# Fitting a nanobody to the helices of bacteriohemerythrin

How does a binder grip a surface that is both greasy and charged? This site on bacteriohemerythrin from Variovorax mixes nonpolar side chains, which favor burial, with acidic ones, which are costly to take out of water without a polar partner. A nanobody has to accommodate both with its three binding loops, CDR1, CDR2 and CDR3.

Target sequence: MGSATSTSAAFAWTDDLRLGWAPMDAIHEEFVELVRSLLSALPEEISEKLQAIRTHTEQHFAEEERWMDESGFPARSCHAEEHAAVLASMAGVTRKVAAGHVEAARDLARALIDWFPSHAGYLDSALAQWLCKQHLGGQPVVLRRSIAAPSQLTPETLGIQAC

Starting nanobody: QVQLQESGGGLVQAGGSLRLSCAASGRIFVIFHVGWFRQAPGKEREFVAAVSLISGNTYYADSVKGRFTISRDNAKNTVFLQMNSLKPEDTAVYYCAGLRNLVVSLSDEDYDYWGKGTQVTVSS

Residues are numbered sequentially along each chain, not by an antibody scheme, and all mutations are in the binder. Every structure and outcome here is computed rather than measured.

## The helical face and its acidic edge

Could F29L/L102Y weaken the interaction with the target?

Prediction: Yes, it likely weakens it greatly. In the starting design, the binder's Phe29 in CDR1 rests against target Cys78 and Ala162. Its Leu102 in CDR3 lies against target Val86, Ser89 and Trp115, with a backbone hydrogen bond to Ser89. The variant has no reliable modelled pose. Tyrosine may be too bulky for the leucine's place, but the two mutations cannot be separated here.

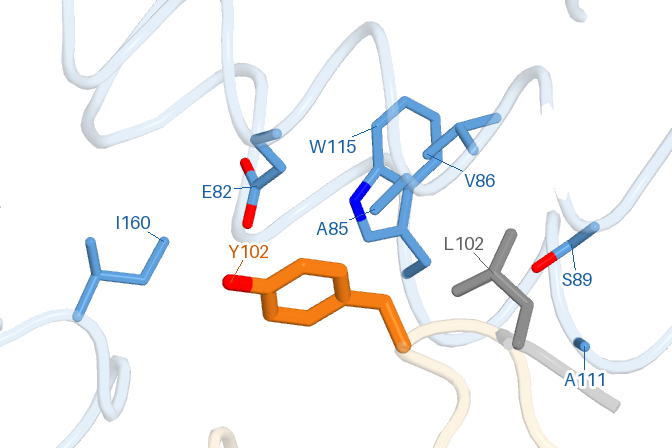
L102Y near target Val86, Ser89 and Trp115, with the old side chain in gray, the new one in orange and target residues in blue. Only one of the repeated predictions is pictured each time, with dashes for its possible hydrogen bonds; the description keeps to bonds found in a majority of the models.

True or false: would R27S/N101W boost affinity?

Prediction: False; affinity goes down. The binder's Arg27 forms a salt bridge with target Glu81 and a hydrogen bond to Ser77, whereas serine keeps no lasting contact. Binder Trp101 spreads over target Ala88, Ser89 and Gly92, where asparagine meets only Ser89. Elsewhere, binder Val103 reaches target Val93, and binder Ser55 leaves target Asp114. The added packing may not repay the lost charge pair, though either mutation could be responsible.

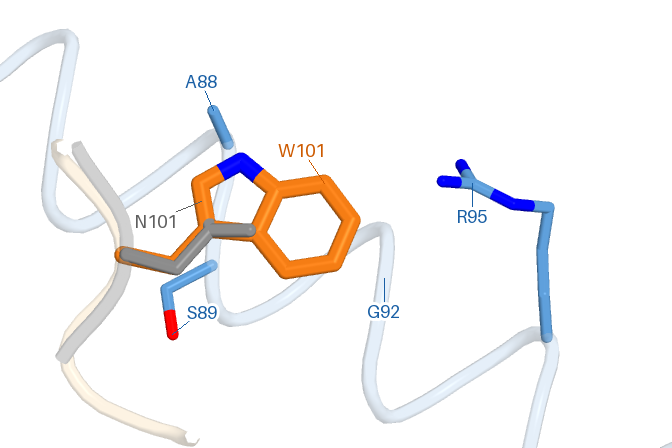
N101W beside target Ala88, Ser89, Gly92 and Arg95.

Would swapping the best design so far for S55K/L102Y improve our hit?

Prediction: No, a major setback. The binder's Ser55 in CDR2 sits against target Asp114, so lysine could in principle supply a complementary charge. But the variant finds no dependable binding position, leaving that idea unresolved. L102Y is common to this and the earlier large loss, which casts suspicion on it.

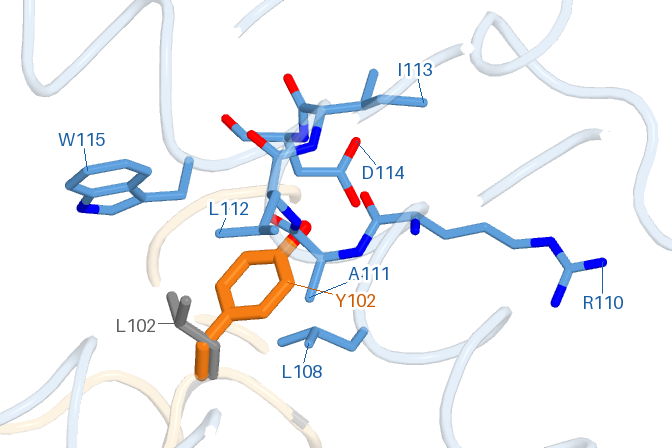
L102Y near target Leu108, Leu112 and Trp115, with the variant laid onto the earlier design's pose.

Briefly: N101R and binding?

Prediction: It impairs binding severely. The binder's neutral Asn101 lies against target Ser89, while arginine brings a positive charge close to target Arg95. The binder shifts, and its Ile54 loses contact with target Trp115. Repulsion between the arginines is a plausible cause.

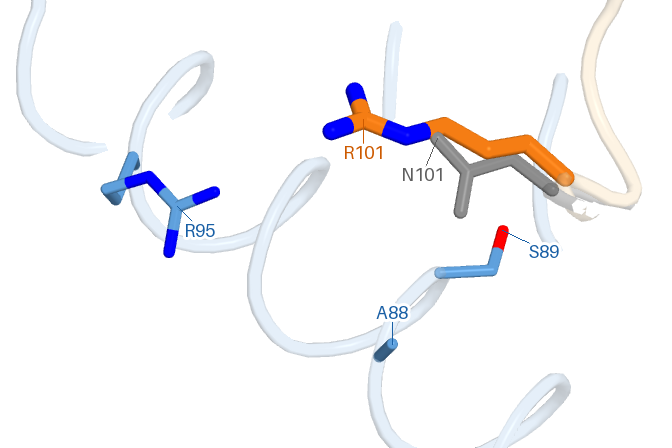
N101R near target Ala88, Ser89 and Arg95.

How does S55H/L102S alter the interaction?

Prediction: The interaction is greatly diminished. Histidine puts a ring where binder Ser55 meets target Asp114, and serine removes the nonpolar bulk that binder Leu102 sets against target Val86 and Trp115. No convincing pose emerges. Losing that hydrophobic packing could explain the result, although the histidine may contribute. The starting design remains the best so far.

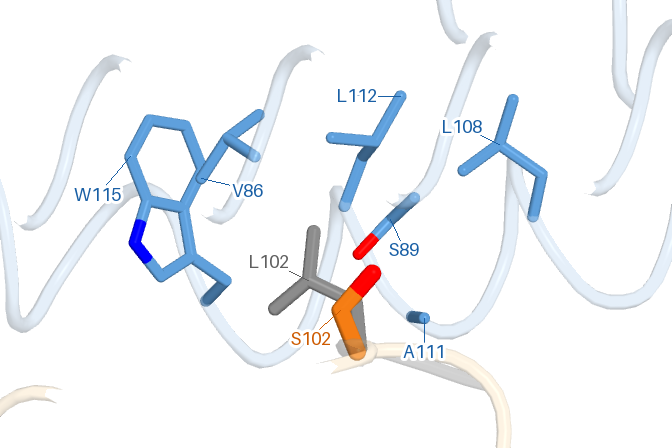
L102S near target Val86, Ser89 and Trp115, with the variant laid onto the earlier design's pose.

What does I28T/R100S do to binding?

Prediction: It strengthens binding. Neither isoleucine nor threonine at binder position 28 holds a steady contact. Binder Arg100 only grazes target Glu81, Ala85 and Ser89, and serine still brushes the last two as the pose shifts. Removing a long, charged side chain that makes no salt bridge with the target may let the loop settle, but the contacts do not establish a cause. Both mutations are carried forward.

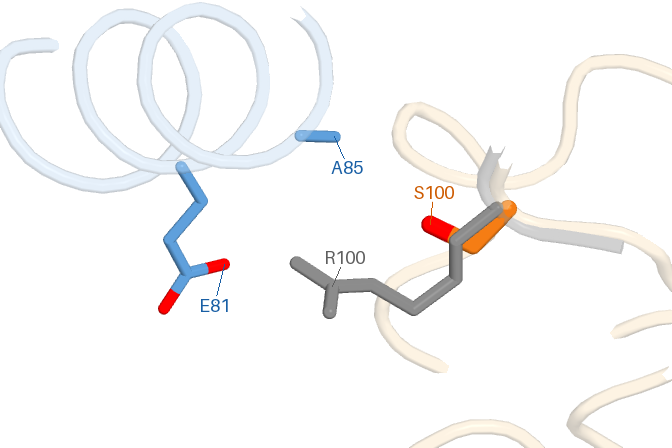
R100S beside target Glu81 and Ala85.

Could L102F weaken the interaction?

Prediction: Yes, it likely weakens it greatly. In the best design so far, binder Leu102 nestles among target Val86, Ser89, Leu112 and Trp115 and keeps its backbone hydrogen bond. With phenylalanine, no trustworthy pose remains. This mutation stands alone, so we can infer that hydrophobicity is not enough here. The spot seems to require leucine's size and shape.

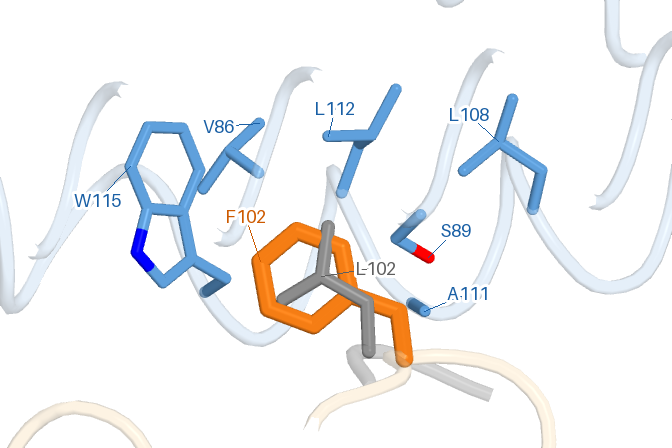
L102F among target Val86, Ser89, Leu112 and Trp115.

## CDR1, CDR2 and the target's C-terminal tail

True or false: would F29V boost affinity?

Prediction: True, affinity goes up. Binder Phe29 at this stage leans on target Cys78 and Glu81, while valine only skims Gly159 and Ile160 in the tail. In the shifted pose, binder Thr28 meets target Ala162. Binder Arg27 loses its packing against target Glu81, and binder Phe32 its packing against target Glu82. These contacts do not readily explain a gain; perhaps CDR1 sits more easily without the ring. F29V is kept.

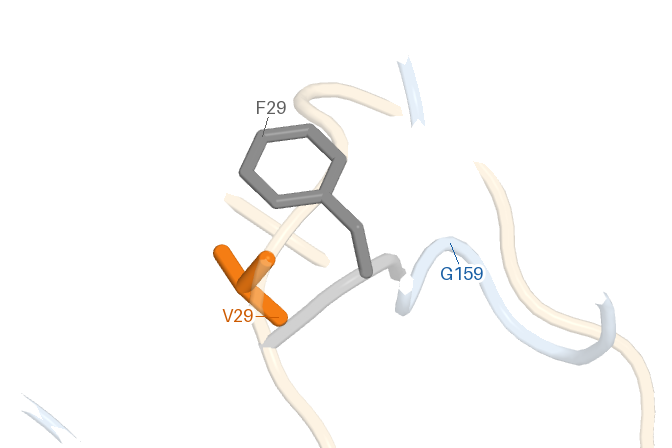
F29V near target Gly159, with the old binder laid onto the new pose.

Would swapping the best design so far for I54V/S100D improve our hit?

Prediction: No, a setback. Binder Val54 retains isoleucine's contacts with target Asp114 and Trp115 and adds Ile160. Binder Asp100, like serine, just brushes target Ala85 and Ser89, while binder Thr28 loses target Ala162. An unpaired negative charge facing an acidic helix could be costly, but the valine is not ruled out.

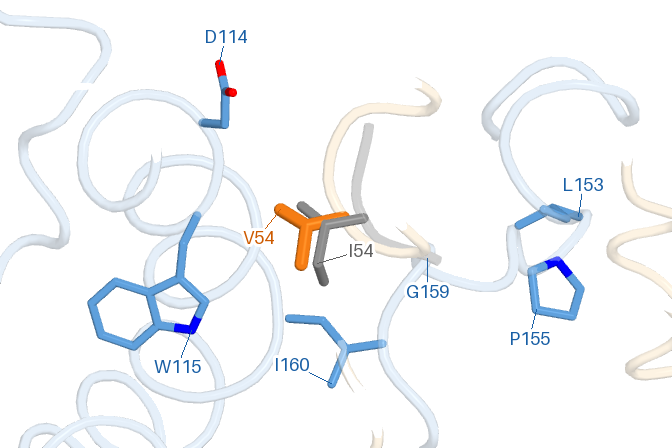
I54V beside target Asp114, Trp115 and Ile160.

Briefly: F32L/I54L and binding?

Prediction: It impairs binding severely. Binder Phe32 lies against target Ala85, whereas leucine makes only a glancing contact with Ser89. Binder Leu54 keeps target Trp115 but gives up Asp114. The pose moves, and binder Thr28 parts from target Ala162. Both mutations preserve nonpolar character, so altered shape at one or both positions is the likelier problem.

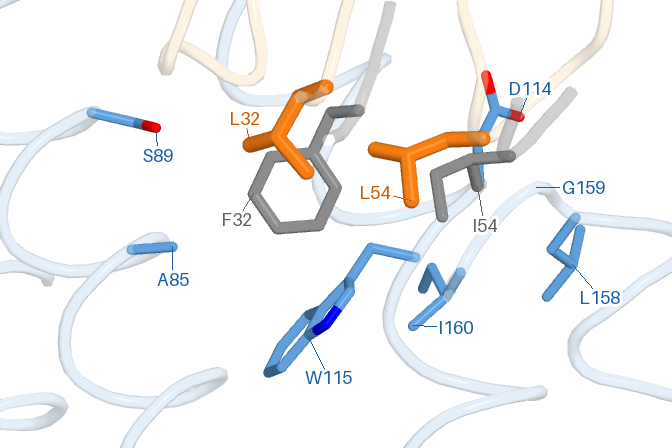
F32L/I54L near target Ala85, Ser89, Asp114 and Trp115.

How does I31R alter the interaction?

Prediction: It leaves the interaction about the same. Binder Ile31 only lightly touches target Leu158 and Ile160, and arginine finds no steady partner. The contact between binder Thr28 and target Ala162 also goes. This position probably lies at the rim, where a charge can stay in water. The mutation is not kept.

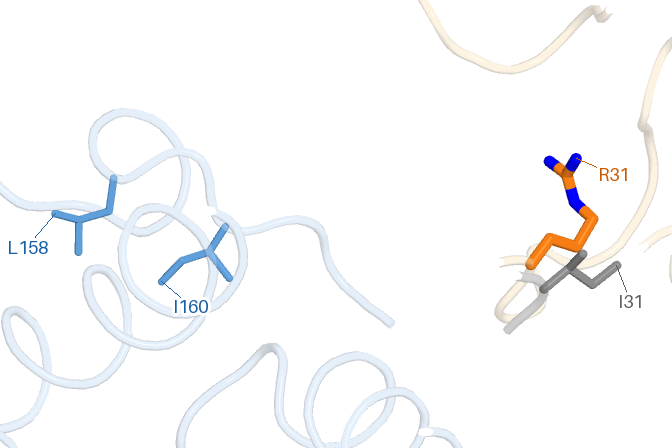
I31R near target Leu158 and Ile160.

## The CDR3 tip and the flanking loops

What does L102V/V103Q do to binding?

Prediction: It weakens binding sharply. Valine shortens the side chain that binder Leu102 places between the target's helices. Glutamine puts a polar amide where binder Val103 meets target Asp107 and Leu108. The variant cannot be placed with confidence, and either mutation could have disrupted this largely nonpolar fit.

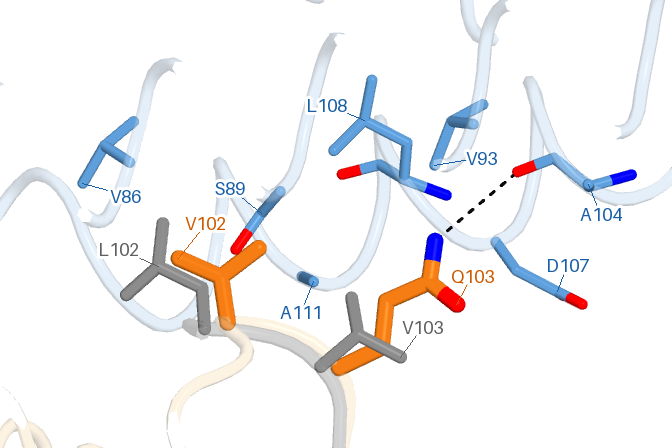
L102V/V103Q near target Val86, Ser89, Asp107 and Leu108.

Could V103A weaken the interaction?

Prediction: Yes, it likely weakens it greatly. Binder Val103 rests on target Asp107 and Leu108, but alanine reaches neither and only grazes Ala111. With nothing else mutated, the loss suggests that this position needs enough nonpolar bulk to reach the helix.

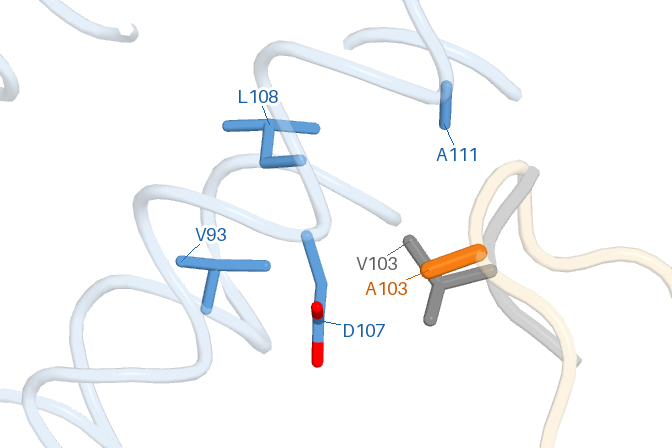
V103A near target Asp107, Leu108 and Ala111.

True or false: would V29L boost affinity?

Prediction: False; affinity stays about level. Binder Leu29 settles against target Cys78, in place of valine's faint contacts with the tail. As the pose shifts, binder Arg27 and Phe32 regain their packing against target Glu81 and Glu82, respectively, and binder Thr28 loses target Ala162. The two arrangements appear comparable, so position 29 seems to accept either aliphatic side chain. Valine stays.

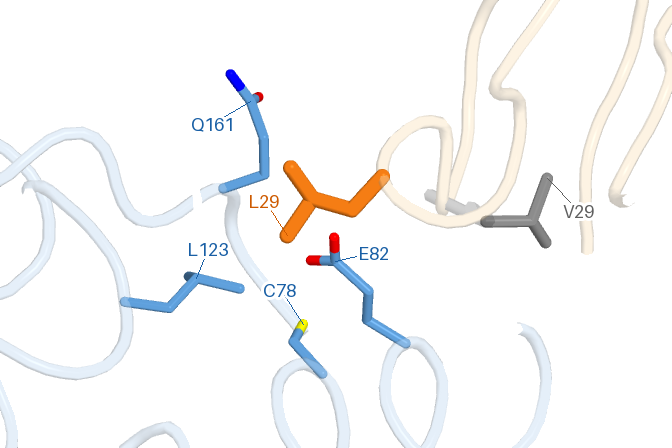
V29L near target Cys78 and Glu82, with the old binder laid onto the new pose.

Would swapping the best design so far for S52N/V103L improve our hit?

Prediction: Yes, an improvement. Binder position 52 has no lasting target contact as either serine or asparagine. Binder Leu103 keeps target Asp107 and Leu108 and extends to Val93. Binder Phe32 adds target Glu82, Val86 and Trp115, although binder Ile54 lets go of target Asp114. Fuller packing by leucine would fit the loss seen with alanine, but an indirect effect of Asn52 cannot be excluded. Both mutations are kept.

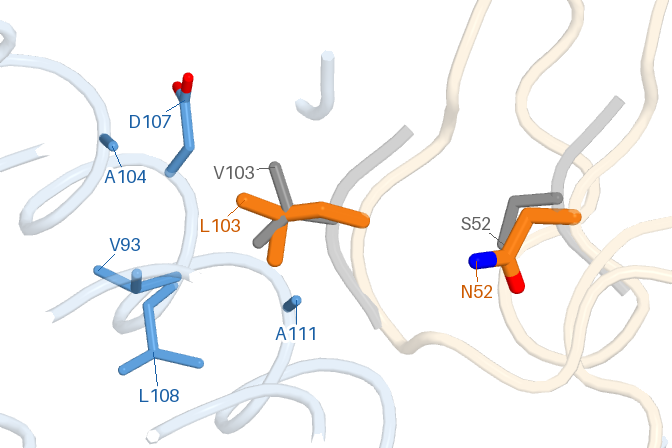
S52N/V103L, shown with target Val93, Asp107 and Leu108.

## What this target wants from a binder

The best design overall carries I28T/F29V/S52N/R100S/V103L. It is predicted to bind far better than the starting nanobody, with a confidently modelled interface.

Final sequence: QVQLQESGGGLVQAGGSLRLSCAASGRTVVIFHVGWFRQAPGKEREFVAAVNLISGNTYYADSVKGRFTISRDNAKNTVFLQMNSLKPEDTAVYYCAGLSNLLVSLSDEDYDYWGKGTQVTVSS

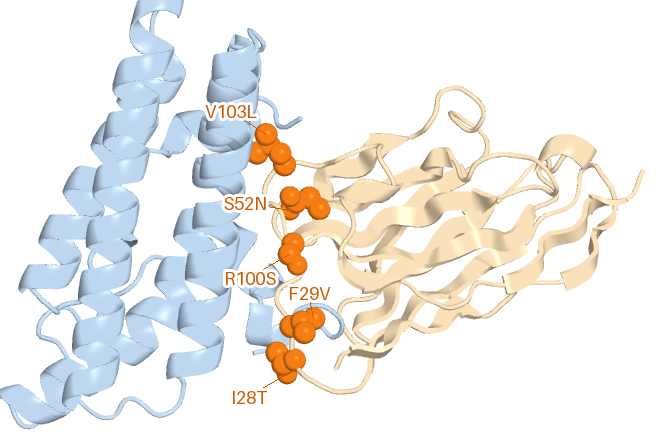
The final complex, with the target in pale blue, the binder in pale orange and side chains that differ from the start as orange spheres.

The predictions favor a closely fitted nonpolar core. Binder Leu102 lies against target Val86 and Trp115, with its backbone hydrogen-bonded to Ser89. Every variant that replaces it fares far worse, though only phenylalanine is tested alone. Binder position 103 appears to need a substantial aliphatic side chain, such as leucine, against target Val93 and Leu108. The binder's aromatic Phe32 and branched Ile54 both meet target Trp115, and the evidence for keeping them comes from paired mutations.

Around that core, the modelled interface uses polar partners: binder Arg27 pairs with target Glu81, binder Asn101 hydrogen-bonds to target Ser89, and binder Ser55 rests against target Asp114. The predictions prefer valine to phenylalanine at binder position 29, with leucine about as good as valine. More tentatively, they favor a small, neutral residue at 100. They argue against a ring at 102, a shortened side chain at 103, and a positive charge at 101, near the target's Arg95.